Client: My target is a universal stress protein from Bacteroidota, possibly a single domain of it: MQNILVAVAKESSAQTLVEHAARFAAAFGAKLWLIHIAPPDPDFVGFDVGPQSVRDQEAAEMREEHRFVQTFARQLTARDIKAEGLLIQGAMVETLLEEAQKLACEMIVVGSHQHSTLANLFSESTSSSLFRKSKIPLLVVPLEDA
My starting design is an 88-residue minibinder: MEEFEKRIKELYERNKELFEIKDGAVRIRSPGPGYDPEEYRKKRQLLKELKKLKKEMKAAGASQKMLNQVQDMINVVKIFIADEPDDN

Structure prediction before any mutation:
Amino acid sequence: MQNILVAVAKESSAQTLVEHAARFAAAFGAKLWLIHIAPPDPDFVGFDVGPQSVRDQEAAEMREEHRFVQTFARQLTARDIKAEGLLIQGAMVETLLEEAQKLACEMIVVGSHQHSTLANLFSESTSSSLFRKSKIPLLVVPLEDA
Amino acid sequence: MEEFEKRIKELYERNKELFEIKDGAVRIRSPGPGYDPEEYRKKRQLLKELKKLKKEMKAAGASQKMLNQVQDMINVVKIFIADEPDDN
């Protein structure tokens, strides 16, 4: 196993998810690709789309989301675990599958909350779609709700 | 005003790969093993150029629409270098 994709949301339980993935990476000598998928709505990088104040706020949030995922990548690298952080705007399931293929990933790691509150986490409908469409193994990590 | 439009177009075209968004996706790669300091330096220099251009445009009374175009470019560059400390 050479590459593992990890879907990370900006939340406190992300640490638990990343630690589970890190154990697999260490066991296989695999690289972790820590991906954060920002929702496509609203589109902050569409020029002349929406009020400037809204675009500025969306860009600031994306910058903080990028920092968040890169903090994990930096921490893993300091532990000699190969890791890269990725921020991508797109649809959750389609983006995960596309990136897994592009990066030649052999497993996708996702978190699951039993009482989802519409966070950027793996929902029951997302799980069903990912399960039906994925051609590679899924590791689903139970996470505590915030 | 025509001079500022030309400078905006030149900066956009010179950095088209950074500003041209396909299918609403933005891919960011972090510093880590194999980080390219030269690419990071180029983006920091671009940010400085964009900020300078915006200041000159404000002083010259450029339209809010033109200022917003440059701000959108600044915002994109800041996302790519977000793993660096904020400017003072």
How does it sit?

Consultant: On two contact regions, by prediction. The binder's first strand pairs with a target strand: Ile28 bonds backbone to backbone with Leu87, Arg27 forms a salt bridge with Glu99, and Arg29 packs on Trp33 and Leu86. In the loop after it, Ser30 bonds to the backbone of Gly85. The binder's third helix lies against target helices: Asp72 pairs with Arg55, Asn75 bonds to Asp56, and Ile79 fills a pocket of Ala59, Met62 and Arg63. Past that helix, Asp83 and Asp86 pair with Arg74 and Arg63.

Client: How far can I trust this?

Consultant: Every structure here, and every effect on binding, comes from a structure prediction model's own scoring of the interface; nothing is measured.

Client: First step, then. Verdict on A25M/S30D/I79V?

Consultant: Detrimental, and by a large predicted margin. The model no longer settles on a trustworthy placement, so there are no new contacts to read. Before the step, Ala25 only grazes Gln89, Ser30 bonds to Gly85's backbone and Ile79 fills its pocket. Valine is smaller than isoleucine and may fill that pocket less well, but the three swaps can't be separated. The template stays as it was.

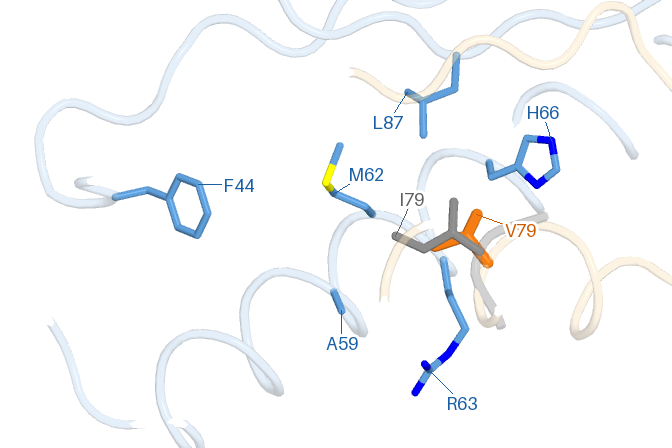
Close-up of I79V, old side chain gray, new one orange and target residues blue, including Ala59, Met62, Arg63 and His66. These views use one predicted model apiece and draw its polar contacts as dashes; the text counts only contacts that most of the models share.

Client: How would S30D/D72E change the binder's engagement with the target?

Consultant: It is predicted to weaken it severely. Again no reliable placement emerges. Ser30 is a small polar residue beside Gln70 and Gly85, and aspartate brings a negative charge there, perhaps an unwelcome one with the target's Glu84 nearby. Asp72 bonds to Gln52 and pairs with Arg55; glutamate keeps the charge but is longer. Either swap could be at fault. The template is unchanged.

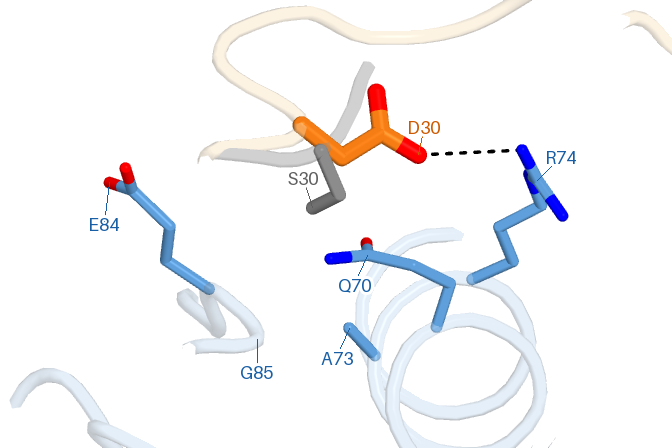
Close-up of S30D, with target residues Gln70, Arg74, Glu84 and Gly85.

Client: Quick sanity check on N68Q/N75D/K78E: gain, loss, or wash?

Consultant: Loss, a large one in the prediction, even though the new charges find partners. On the third helix, Asp75 now pairs with Arg55 and Glu78 with Arg63, where Lys78 had sat close to a like charge. But the binder shifts: Asp72 loses its bond to Gln52, Ile79 comes off Ala59, and Gln68 only grazes Arg55. New salt bridges probably don't repay the disturbed packing. The template stands.

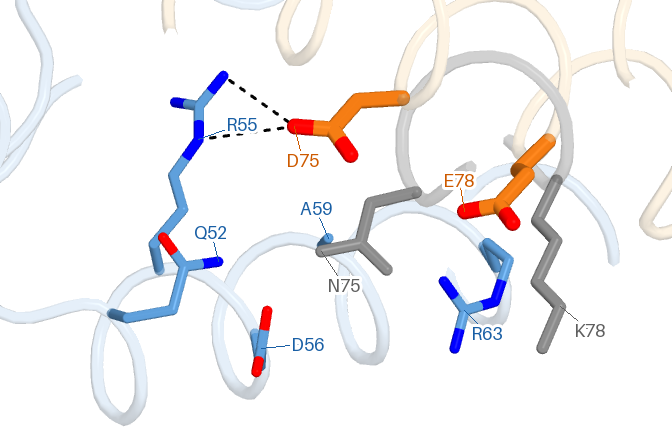
Close-up of N75D and K78E, with target residues Gln52, Arg55, Asp56, Ala59 and Arg63.

Client: Verdict on N15L/P31I?

Consultant: Beneficial, by a plain predicted margin, so both swaps join the template. Neither old residue has a steady target contact. Leu15, on the first helix, now grazes Val45, and Ile31, in the loop after the strand, makes a backbone hydrogen bond to Gln70. Nearby, Tyr12 packs on Val45 and Glu20 pairs with Lys102. A greasy leucine plausibly suits the edge near Val45, though the two swaps are not tested apart.

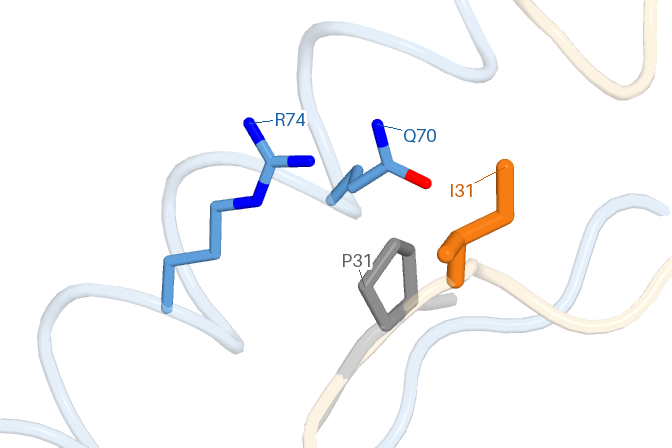
Close-up of P31I, with target residues Gln70 and Arg74.

Client: How would Y12S/P33T/Q69E change the binder's engagement with the target?

Consultant: The model expects it to be much weaker. Tyr12, on the first helix, packs on Val45 and Phe47, and Ser12 touches nothing steadily. Gln69 also leaves Phe47 when it becomes glutamate, while residue 33 packs on Thr77 either way. Val26 loses its hold on Gln89 too. Serine is probably too small and polar to replace an aromatic ring here, but Q69E may share the blame. The template keeps its old residues.

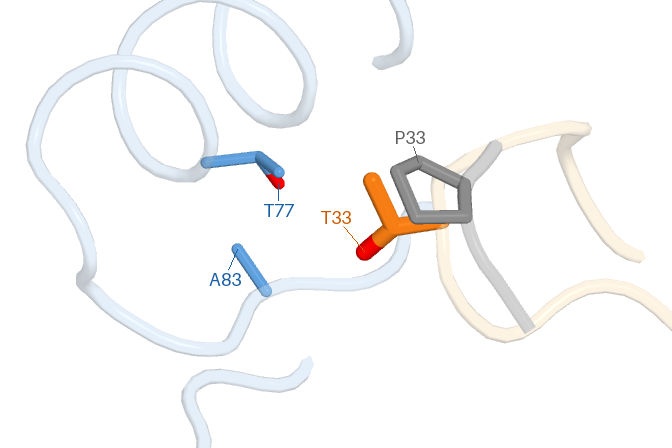
Close-up of P33T, with target residues Thr77 and Ala83.

Client: Quick sanity check on L50A/M57L/K78N: gain, loss, or wash?

Consultant: Gain, a plain one by prediction, and all three swaps are carried forward. The contacts hardly explain it. Residues 50 and 57 sit on the second helix, away from the target before and after. Residue 78 keeps its backbone hydrogen bond to Arg63. Asparagine does remove a positive charge near that arginine, which may help.

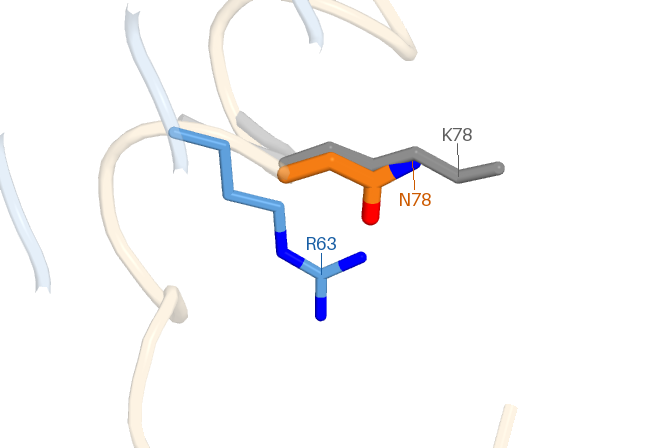
Close-up of K78N, with target residue Arg63.

Client: Verdict on E20T/V76T/I79D?

Consultant: Detrimental, with a large predicted drop and no dependable placement. In the template Glu20 pairs with Lys102, Val76 packs on Phe44, and Ile79 packs among Phe44, Ala59, Met62 and Arg63. The step removes one charge partner and makes two greasy positions more polar. A charged aspartate in a largely greasy pocket is a likely problem, but not an isolated one. The template is kept.

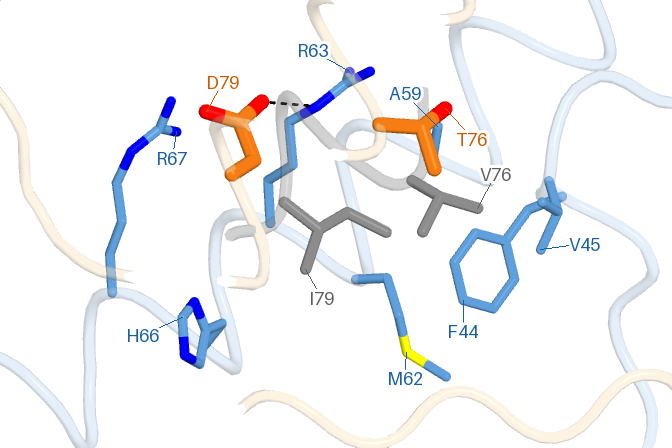
Close-up of I79D and V76T, with target residues Phe44, Ala59, Met62, Arg63 and His66.

Client: How would Y12S/R29F change the binder's engagement with the target?

Consultant: It is predicted to weaken it greatly. Ser12 again has no steady contact, where Tyr12 packs on Val45 and bonds to its backbone. On the strand, Phe29 still packs on Leu86 but cannot keep Arg29's salt bridge with Glu84, because it has no charge. Val26 also lets go of Gln89. The template remains.

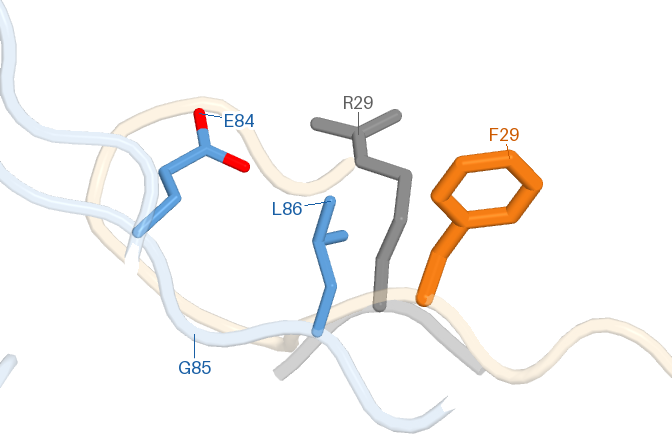
Close-up of R29F, with target residues Glu84, Gly85 and Leu86.

Client: Quick sanity check on V26Q/D72W: gain, loss, or wash?

Consultant: Loss, and a large one on the model's reckoning. Val26, in the loop before the strand, packs on Gln89 and bonds to it through its backbone; Gln26 merely grazes it. Trp72 finds new packing on Gly46, Phe47 and Pro51 but gives up the bonds to Gln52 and Arg55, and the whole binder shifts. An uncharged ring can't replace an acid facing arginine, which may be part of the cost. Neither swap is kept.

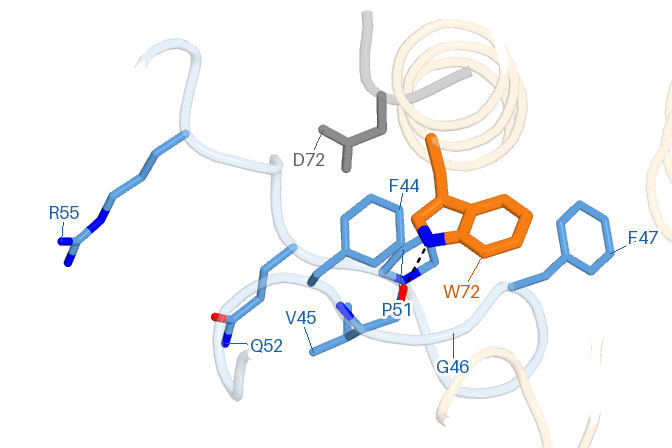
Close-up of D72W, with target residues Phe44, Phe47, Pro51, Gln52 and Arg55.

Client: Verdict on G24E/Q71L?

Consultant: Detrimental, heavily so in the prediction. Gly24, in the loop before the strand, lightly touches several residues around Phe44, and Glu24 brushes Val45 and Phe47 instead. Leu71 only grazes Gln52, where Gln71 packs on it. The binder moves, Tyr12 slides from Val45 to Phe47, and Glu20 loses Lys102. A bulky charge in place of glycine may force that move, but Q71L is not ruled out. The template holds.

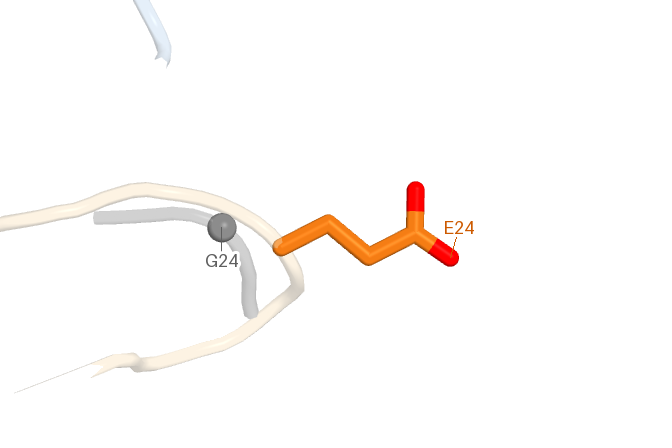
Close-up of G24E, the old binder laid onto the new pose, with no target residue close enough to be drawn.

Client: How would Y12L/D83H change the binder's engagement with the target?

Consultant: It weakens it, plainly but not drastically, by prediction. Leu12 still packs on Val45 but loses tyrosine's hydrogen bond to the backbone there. His83, in the loop after the third helix, only grazes Arg74, where Asp83 forms a salt bridge. Losing that negative charge is a reasonable suspect. The binder also shifts, so blame stays shared, and the template is unchanged.

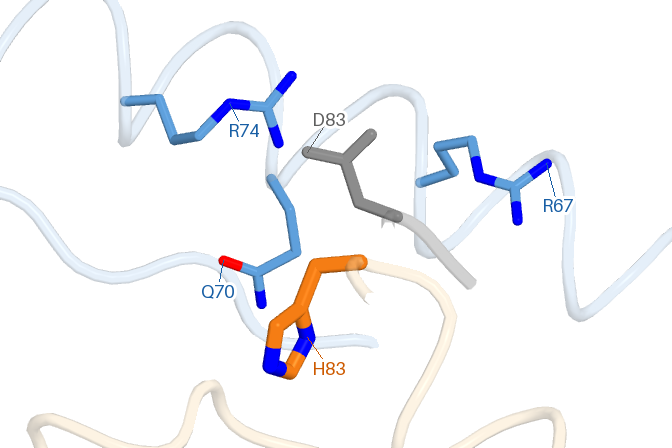
Close-up of D83H, with target residues Arg67, Gln70 and Arg74.

Client: Quick sanity check on Y12H/A25N/D83A: gain, loss, or wash?

Consultant: Loss, a plain one as modelled. His12 leaves Val45 for Phe47. Asn25 keeps packing on Gln89 and adds a bond to Asp41's backbone. Ala83 packs on His66 and Gln70 and makes a backbone bond to Arg74, but the salt bridge is gone. The extra contacts evidently don't make up the difference, perhaps because alanine has no charge to offer Arg74. The template stays.

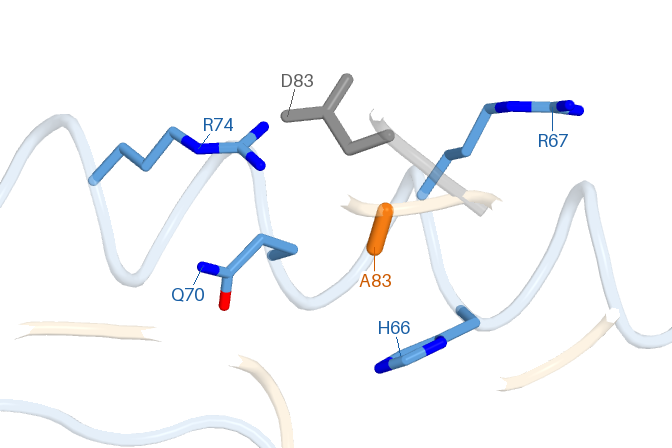
Close-up of D83A, with target residues His66, Arg67, Gln70 and Arg74.

Client: Verdict on D72I/F80S/D83E?

Consultant: Detrimental, by a wide predicted margin. Ile72 packs on Val45 and Arg55 but loses the hydrogen bond to Gln52 and the salt bridge to Arg55. Ser80, at the end of the third helix, loses a backbone bond to His66. Glu83 keeps its charge yet no longer pairs with Arg74, so charge alone may not be enough there; length could matter. The template is retained.

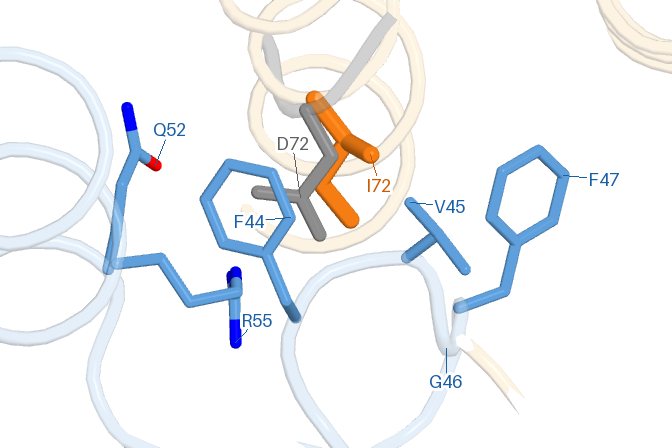
Close-up of D72I, with target residues Phe44, Val45, Phe47, Gln52 and Arg55.

Client: How would V26I/N68D/Q71K change the binder's engagement with the target?

Consultant: It is predicted to leave engagement about unchanged, so the template stays as it is. Ile26 keeps every bond to Gln89 and adds packing on Met62. Asp68 still packs on Gln52, as does Lys71, which also pairs with Asp56. Isoleucine is as greasy as valine, which probably explains why it is tolerated.

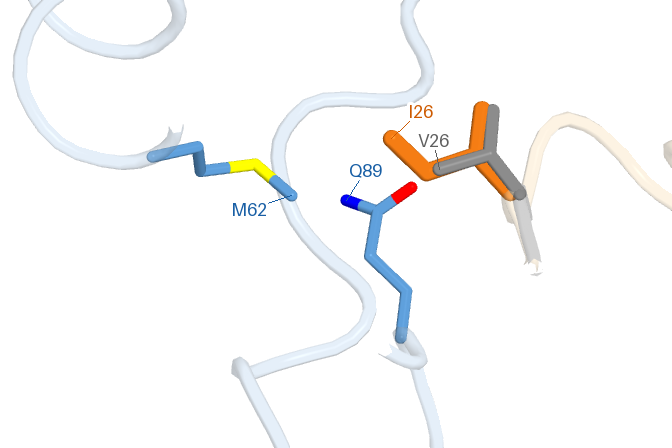
Close-up of V26I, with target residues Met62 and Gln89.

Client: Quick sanity check on M1D/I31P/I81F: gain, loss, or wash?

Consultant: Gain, a plain predicted one, and all three enter the template. Residue 31 is proline again; it keeps the backbone bond to Gln70 and now packs on it as well. Phe81, in the loop after the third helix, makes a backbone hydrogen bond to Arg63, where Ile81 only grazes it. Asp86 regains its salt bridge with Arg63. Residue 1 touches nothing in either form. The larger phenylalanine may help settle that loop, but no swap is isolated.

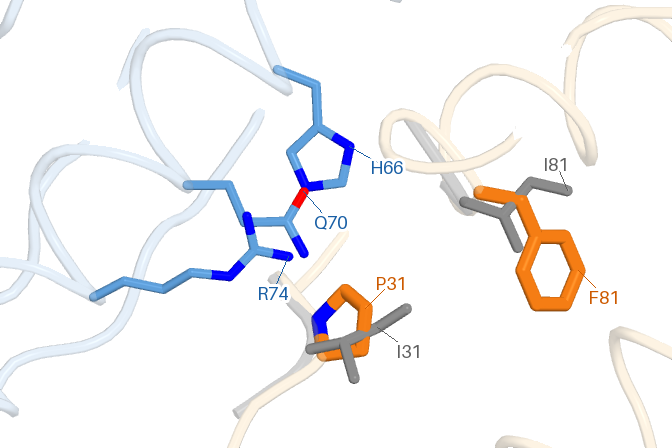
Close-up of I31P and I81F, with target residues His66, Gln70 and Arg74.

Client: Verdict on N68K/V76Y/A82S?

Consultant: Detrimental, plainly, in the model's view. Lys68 still packs on Gln52 and Tyr76 on Phe44. Ser82, in the loop after the third helix, gains hydrogen bonds to His66 and Gln70 but loses its backbone bond to Arg67. Elsewhere Arg27 leaves Glu99 and Asp86 leaves Arg63. Those lost contacts may outweigh the new ones, though nothing shows which swap causes them. The template is kept.

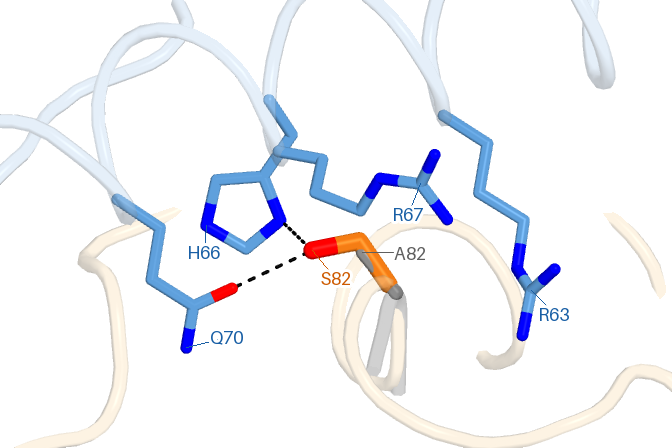
Close-up of A82S, with target residues Arg63, His66, Arg67 and Gln70.

Client: How would Y12F/F80K/E84D change the binder's engagement with the target?

Consultant: The prediction is a plain weakening. Phe12 packs on Val45 just as Tyr12 does, so that contact explains little. Lys80 gains a backbone bond to His66, but Asp84 loses Glu84's backbone bond to Arg63, and Phe81 loses its own. Lysine also adds a positive charge near an arginine-rich surface, a possible drawback. None of the three is kept.

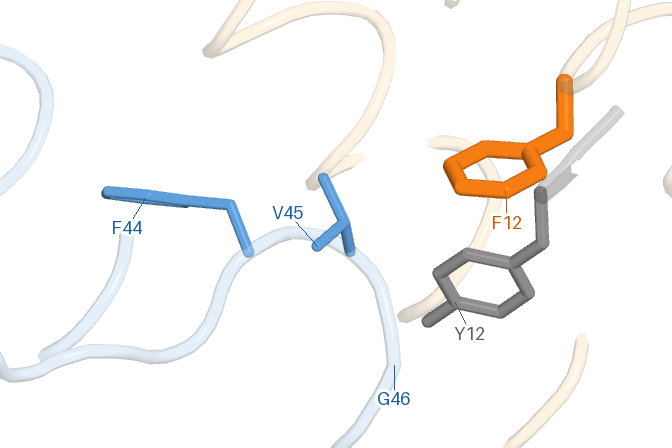
Close-up of Y12F, with target residues Phe44, Val45 and Gly46.

Client: Quick sanity check on S30A/P85V: gain, loss, or wash?

Consultant: Loss, a plain one by prediction. Ala30 keeps its packing and its backbone pairing with Gly85, but it lacks serine's hydroxyl, and the hydrogen bonds to His66 and Gly85's backbone disappear. That is a sensible reason for the drop. Residue 85 grazes Arg63 either way, though P85V can't be fully cleared. The template stands.

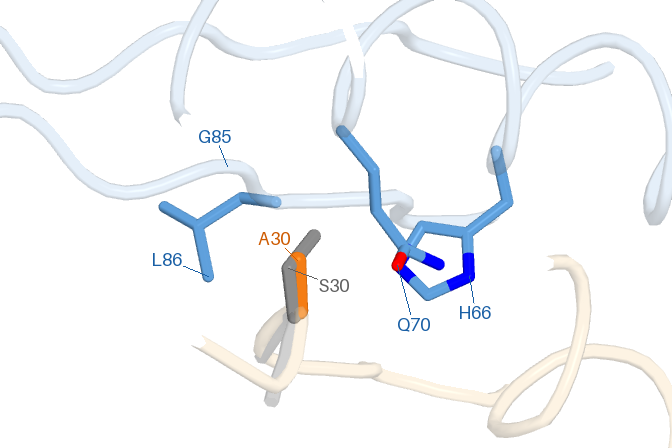
Close-up of S30A, with target residues His66, Gln70, Gly85 and Leu86.

Client: Verdict on N68S/F81V/A82Y?

Consultant: Detrimental, with a large predicted loss. Tyr82 packs only on Arg67, while Ala82 also packs on Arg63 and His66 and makes a backbone bond to Arg67. Val81 keeps its bond to Arg63, and Ser68 bonds to Gln52. The binder shifts and Val26 loses its backbone bonds to Gln89. Tyrosine is probably too bulky at 82, though the step doesn't prove it. The template is unchanged.

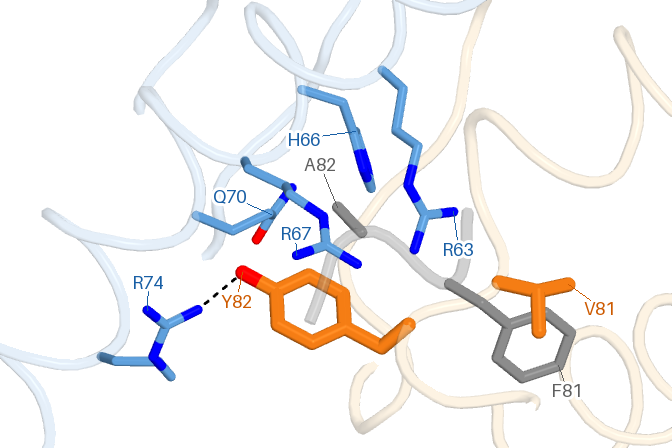
Close-up of A82Y and F81V, with target residues Arg63, His66, Arg67, Gln70 and Arg74.

Client: Which design ends up best?

Consultant: The template from M1D/I31P/I81F, which is predicted to be far better than the start. It carries M1D, N15L, L50A, M57L, K78N and I81F, with the original Pro31: DEEFEKRIKELYERLKELFEIKDGAVRIRSPGPGYDPEEYRKKRQLLKEAKKLKKELKAAGASQKMLNQVQDMINVVNIFFADEPDDN

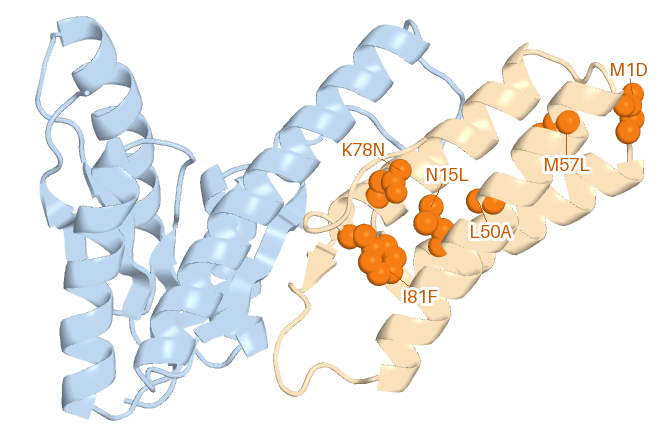
The whole final complex, target pale blue and binder pale orange, with the side chains that differ from the start as orange spheres.

Client: So what does this target want from a binder?

Consultant: The predictions favor a strand that pairs with Leu87 and Gln89, with arginines at 27 and 29 facing Glu99 and Glu84. Position 26 wants a greasy side chain: valine and isoleucine do about equally well, while glutamine appears in a losing step. Position 30 wants a small residue with a hydroxyl, since aspartate and alanine both come with losses.

On the third helix, keep an acid at 72 for Arg55, preferably aspartate, and a greasy residue at 76 and 79 for Phe44 and the Ala59–Met62 pocket. Past the helix, keep aspartate at 83 for Arg74 and a small residue at 82. Tyr12 is worth keeping against Val45, as every replacement tried falls in a losing step.

Avoid polar or charged groups in the greasy pocket, bulk at 82, and trading settled packing for new salt bridges. Hold most of this with some doubt, because the swaps always come in groups. Position 31 is open, since isoleucine and proline each arrive in a winning step, and the gains from residues away from the target remain unexplained.